Designing a minibinder against a Lactobacillaceae small molecule binding protein

A tyrosine sits on a loop of the target, a small molecule binding protein from Lactobacillaceae, with a helix and a strand of an 82-residue minibinder gathered around it. Its side chain offers both a ring to pack against and a hydroxyl for hydrogen bonding. All structures here are computed, and every verdict on binding is a prediction from a modelled interface rather than a measurement.

Target sequence: MSTSHERQLQIKAILKTADEAISATHFAKQFSVSRQTIVGDVALLRAQGEAIIATPQGYQYQAEPETTTTIVCKHTPEEMLAELEIMIEYGATVRDVSVDHPVYGQLKGQLMLSSISDVKLFAHRVKQEQAHLLSELTGGIHLHTISLRDPEQLPALLQALQEAGFLYSGEN

Starting binder: DLFTREDARNLMFEIFDFLRERSLLAFLIEVELEFPNGIYSFEFEEADGDFYLLTARSDDFVIVLFVFPDGSYDVEFEDLNQ

This is the structural model for those sequences.
């Protein structure tokens, strides 16, 4: 059994019991290997069928399916924080962002944002990497898959997003 | 005509170039496309500007590559499931 194989089994076991996402940097320090080695390990686990996702906060297993809702949003890049913060305030986890591209289909980014600190970390990484949002491909139109701690909050959340002007009605 | 493994490899690099040219790679981006002969998924991960991880997969194969800032790449894993 190779050291690589044993490390991959340990990463899998750790992620299956973790309550929080764990970064490649954290694993690199734990196993005394490069970050590239950890990224490769996780990629191989995913290739072998493990439901591990990469988010701005690190790696985590995708939880068992829970009730989710897809909402269609439109806003400027500058309005991203306001949109995400409204969702968090209503107890949502923002699981992803996606856009429909005419050639490449649905482009999706995994997020798993469930706290204001998650949102701020994500925004910081976007700025640090000088990255553009996927929604810029579509003039600001994008989809989020969300889950709510309390599903009864959905109407209030949608109302808040509508009043802020972030819901897409198909007229914009 | 049927979408081949070589077509998937070529499309993977095309999408990667598209995303990188527009600075859209900040973390993992996933693409799933359906062709007459199956569903093909592509994943693109940027690792803090140090390198990129590119994956293409279907029922028949998996390709995993590291791409570096100088444009060179290494095949990390490639499996042919016939």
């Amino acid at each position: 059994m190779s050291t690589s194989h044993e490390r991959q089994l340990q990463i899998k076991a750790i992620l299956k019991t973790a309550d929080e996402a764990i970064s490649a940097t954290h694993f690199a320090k734990q196993f005394s290997v490069s970050r590239q080695t950890i990224v490769g390990d996780v990629a191989l686990l995913r290739a072998q069928g493990e439901a591990i996702i990469a988010t701005p906060q690190g790696y985590q297993y995708q939880a068992e399916p829970e009730t989710t809702t897809t909402i269609v949003c439109k806003h400027t890049p500058e309005e991203m924080l306001a949109e995400l913060e409204i969702m968090i305030e209503y107890g949502a986890t923002v699981r992803d962002v996606s856009v429909d591209h005419p050639v490449y289909g649905q482009l999706k980014g995994q997020l798993m944002l469930s706290s204001i600190s998650d949102v701020k970390l994500f925004a910081h990484r976007v700025k640090q990497e000088q990255a553009h949002l996927l929604s810029e491909l579509t003039g600001g139109i994008h989809l989020h898959t969300i889950s709510l701690r309390d599903p009864e909050q959905l109407p209030a959340l949608l109302q808040a997003l509508q009043e802020a002007g972030f819901l897409y009605s198909g007229e914009n | 005509d049927l979408f081949t493994r070589e077509d998937a490899r070529n499309l993977m690099f095309e999408i990667f170039d598209f995303l990188r040219e527009r600075s859209l790679l900040a973390f993992l981006i996933e693409v799933e496309l359906e062709f007459p002969n199956g569903i093909y998924s592509f994943e693109f991960e940027e690792a803090d500007g140090d390198f990129y991880l590119l994956t293409a997969r279907s029922d028949d194969f998996v390709i995993v590559l590291f791409v570096f800032p100088d444009g060179s790449y290494d095949v990390e894993f490639e499996d042919l499931n016939q």

That tyrosine, Y104, meets the binder's E14, I15, F18 and L33. The loop after the binder's helix lies against target F122, H132 and L134, while the binder's sheet covers the target helix that runs from R35 to A47.

The first variant combines V31W, L33F and F77E, and the modelled interaction gets much weaker. The new aromatic rings on the binder's first strand keep the old partners, target L107 and Y104, but binder E14 loses hold of Y104. On the fifth strand, glutamate gives up the phenylalanine's hydrophobic contact with target L44. Either loss could matter, and the starting design stays.

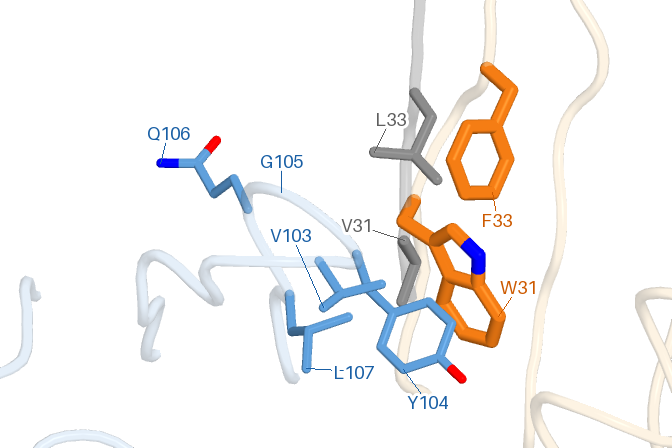
V31W and L33F beside target Y104 and L107, with old side chains gray, new ones orange and target residues blue. Throughout, dashed lines are the polar contacts of just the one model drawn; some don't hold up in repeat predictions, and the text doesn't count them.

With L11I, R22M and E46Q, the modelled interaction weakens. M22 on the binder's helix reaches target L137, and Q46 removes a negative charge near target E129. Both look helpful, but binder E14 again parts from Y104, which may outweigh them. The edits are dropped.

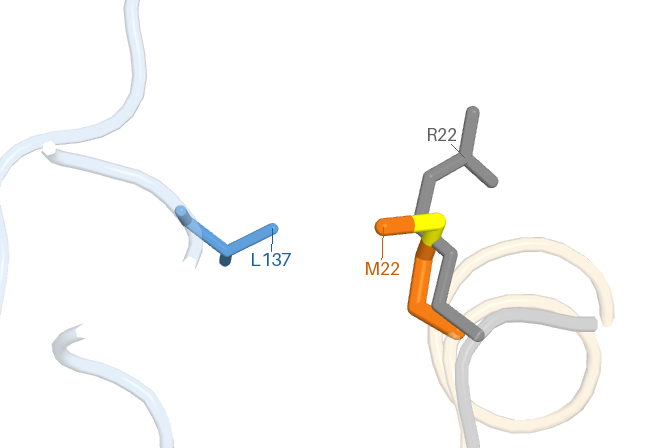
R22M beside target L137.

L24E and F68Y make the modelled interaction far weaker, and the binder can no longer be placed reliably. Its loop residue L24 had rested against target H132, L134 and L137, and F68 against target Q36. Putting a charge among those leucines is a plausible cause, though there is no trustworthy structure to check. Neither edit is kept.

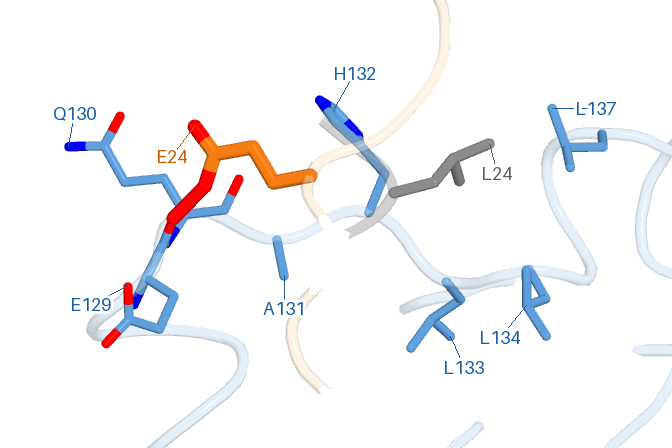
L24E among target H132, L134 and L137.

Next come L11M, E32L and E46K, which leave a much weaker modelled interaction and are discarded. Binder L11 and E32 had only grazed target Y104 and Q106. A lysine at 46 might be expected to attract target E129, but target R35 and R125 are also nearby. With the binding arrangement uncertain, the contacts cannot explain the result.

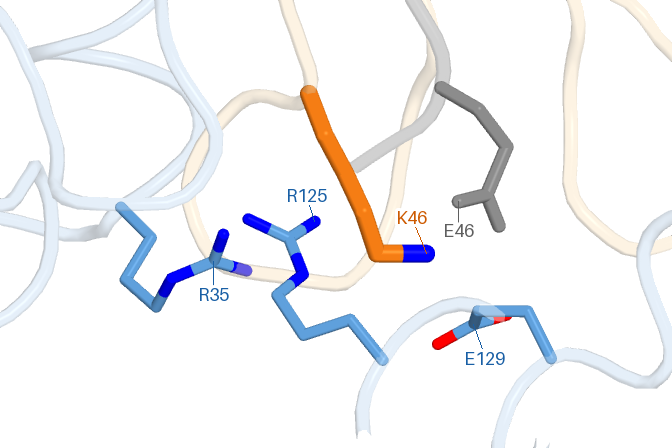
E46K, laid onto the earlier design's pose, near target R35, R125 and E129.

The modelled interaction gets weaker with S23E, F27W and L53Q. In the binder's loop, E23 adds contact with target H132, while W27 gains target T55 and a hydrogen bond to the Q110 backbone but leaves G109. On the third strand, Q53 loses target A43. A polar side chain may suit that hydrophobic patch poorly, or tryptophan may fit awkwardly. The starting design stands.

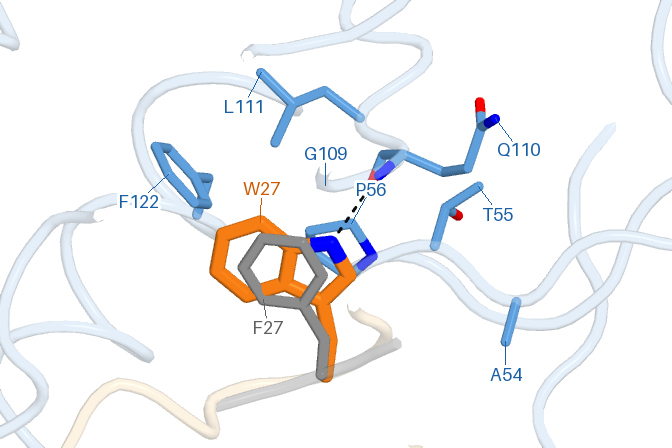
F27W among target T55, P56, Q110, L111 and F122.

Pairing A26I with L28P makes the modelled interaction stronger. Binder A26 offered only a backbone hydrogen bond to target R125, whereas isoleucine nestles among F122, R125, V126, E129 and A131. P28 keeps the leucine's contact with target A54, adds T55 and Q110, and forms a backbone hydrogen bond with Q110. Isoleucine probably fills spare room while proline steadies the loop, though their effects cannot be separated. This becomes the best design so far.

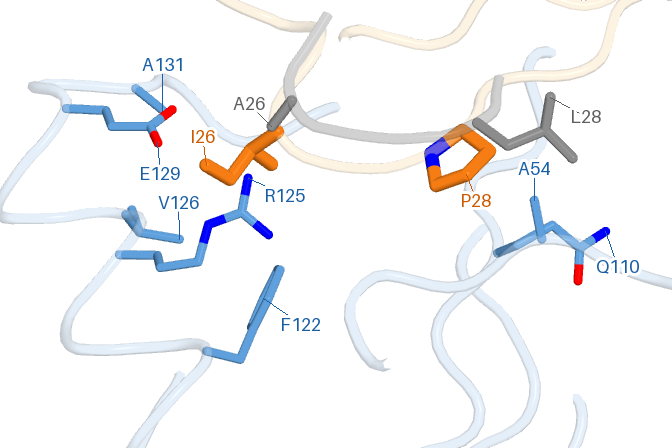
L28P and A26I with target A54, Q110, F122, R125 and V126.

On that background, I26V, R57K and F77Y weaken the modelled interaction. The shorter valine no longer reaches target F122 or E129. Binder K57 keeps the arginine's hydrogen bond to the backbone of target R46 but not to A47, and Y77 leaves target L44. Each edit thins the interface, and none is retained.

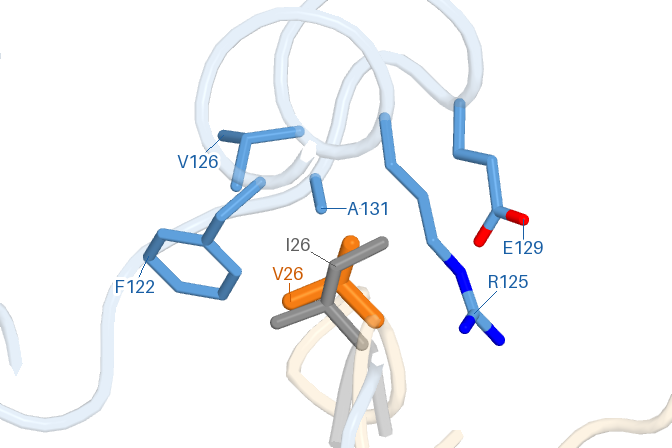
I26V beside target F122, R125, V126, E129 and A131.

A47Q, D48Q and F51L leave the modelled interaction about the same. Binder D48 and D50 lose their salt bridges to target R35, and L51 lacks the ring's contacts with target Q36 and V39. In apparent compensation, binder Q47 hydrogen bonds to R35 and touches V39, while binder E45 pairs with target R46. The best design so far is unchanged.

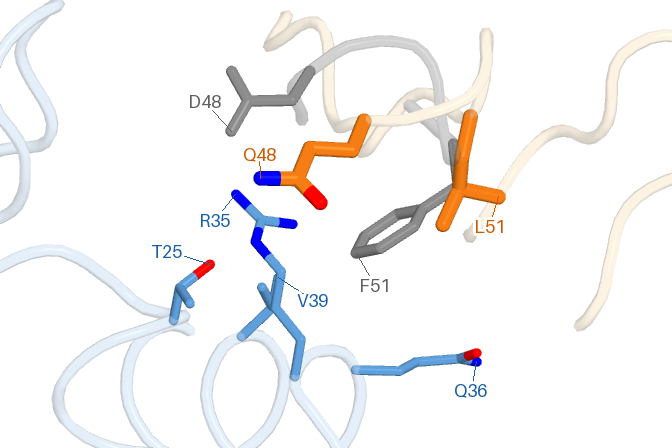
D48Q and F51L near target R35, Q36 and V39.

After E32D and L33E, the modelled interaction is much weaker. On the binder's first strand, D32 remains peripheral and E33 still lies against target Y104, but E30 loses its hydrogen bond to target Q110. A carboxylate is probably a poor substitute for leucine against the ring, since shielding a charge from water is costly. Both edits are set aside.

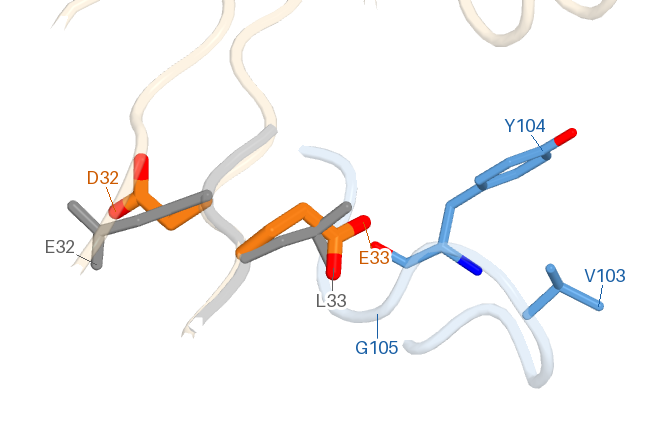
L33E and E32D beside target V103, Y104 and G105.

E43P with F77Y gives a weaker modelled interaction. Proline removes the salt bridge from the binder's second strand to target R46, although binder E45 forms one instead. Y77 again fails to hold target L44. Proline also lacks the backbone NH that strands use for pairing, so it may disturb the sheet. The variant is not kept.

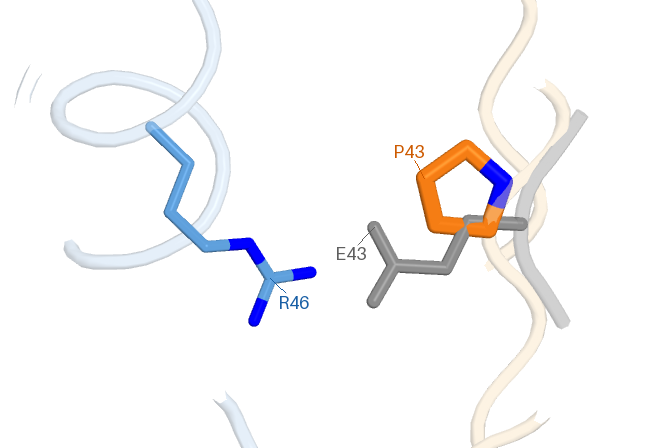
E43P beside target R46.

Combining I26W and F27G weakens the modelled interaction greatly. Tryptophan retains most of the isoleucine's partners, but glycine abandons the pocket lined by target P56, V97, G109, L111, F122 and L134. Binder P28 also loses its backbone bond to target Q110. The emptied pocket is the likeliest cause, and the pair is dropped.

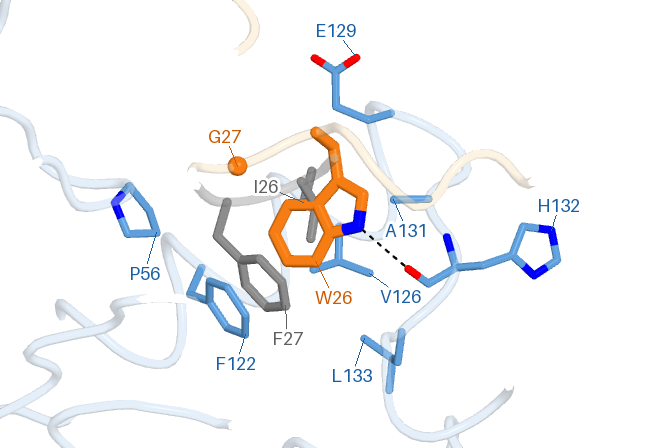
I26W and F27G with target P56, F122, V126 and H132.

For F18M, E30D and E76Q, the modelled interaction comes out weaker. M18 on the binder's helix keeps target Y104 but loses H101 and L137. D30 preserves the backbone pairing with target K108, yet seems too short to hydrogen bond to Q110. Binder position 76 had little contact to lose. None of these edits carries forward.

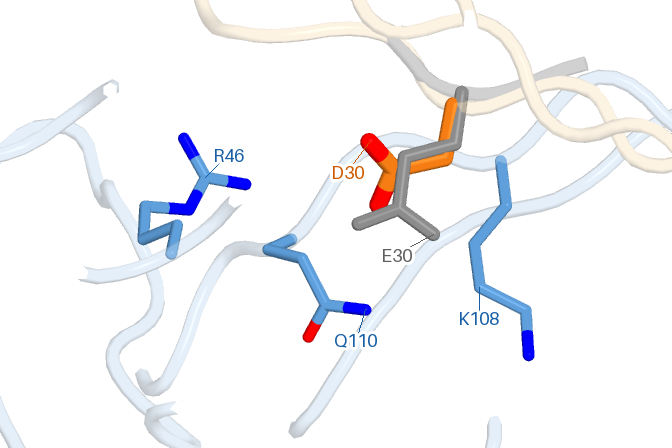
E30D near target R46, K108 and Q110.

With F27M, E30Q and A47I, the modelled interaction grows stronger. Flexible, hydrophobic methionine keeps the phenylalanine's pocket partners except target L134. Q30, as long as glutamate, retains the bonds to target K108 and Q110. On the second strand, I47 rests against target V39, where alanine had only brushed R35. That added packing may help, but no edit is tested alone. All three enter the best design so far.

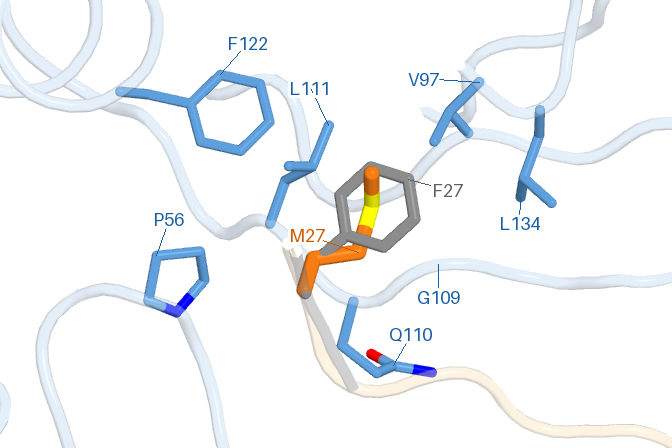
F27M among target P56, V97, G109, L111 and F122.

F68Y and E78F bring no clear change in the modelled interaction. Binder Y68 draws away from target Q36, while F78 takes over target L44 and A47 from binder F77, seemingly an even trade. The edits are not adopted, but tolerance of Y68 here suggests that L24E drove the earlier large loss.

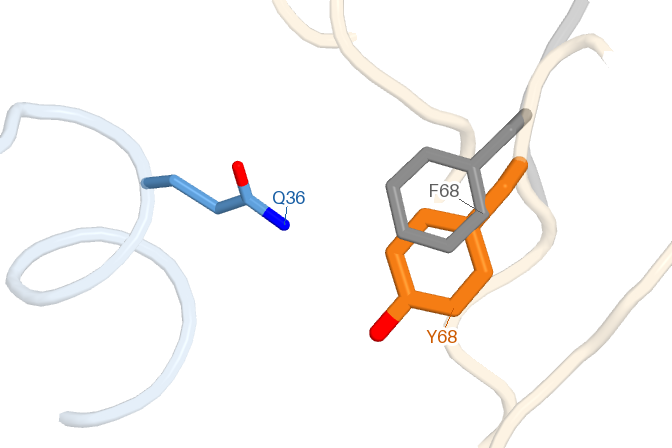
F68Y beside target Q36.

The modelled interaction holds roughly steady with S23G and V64I. Glycine keeps the loop's hydrogen bond to target H132, which runs between backbones and needs no side chain. I64 on the fourth strand gains target A43, while binder F77 slips off target A47. These edits are left out.

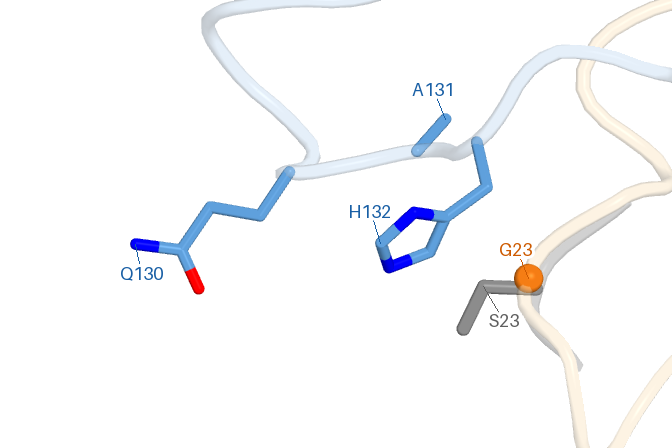
S23G beside target Q130, A131 and H132.

The best design overall carries A26I, F27M, L28P, E30Q and A47I. Its modelled interaction is much stronger than the starting design's, and its interface is predicted with confidence.

Final binder: DLFTREDARNLMFEIFDFLRERSLLIMPIQVELEFPNGIYSFEFEEIDGDFYLLTARSDDFVIVLFVFPDGSYDVEFEDLNQ

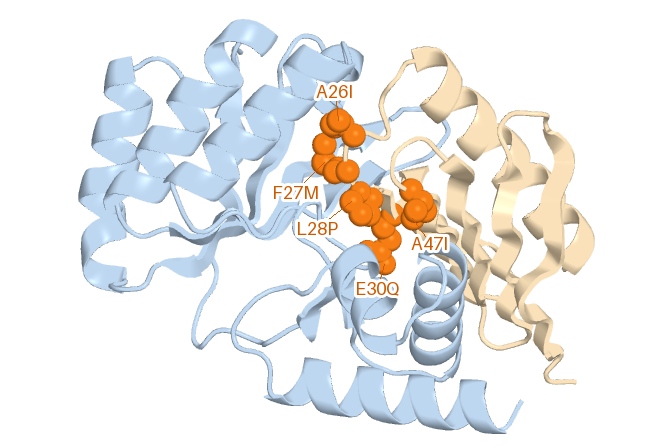
The final complex, with the target pale blue, the binder pale orange and side chains that differ from the start as orange spheres.

The predictions favor a binder loop that fills the hydrophobic surface around target F122 and L134, with leucine at 24, isoleucine at 26, methionine or phenylalanine at 27 and proline at 28. Glutamine or glutamate at binder position 30 has the reach for target Q110. Around target Y104, they favor keeping binder E14, F18 and L33. Along the target helix, they favor hydrophobic side chains at binder positions 47, 53 and 77, with polar partners for target R35 and R46.

Because the edits came in groups, the cautions are inferences: avoid charges at binder positions 24, 33 and 77, tyrosine at 77, shorter side chains at 26 and 30, glycine at 27 and proline at 43.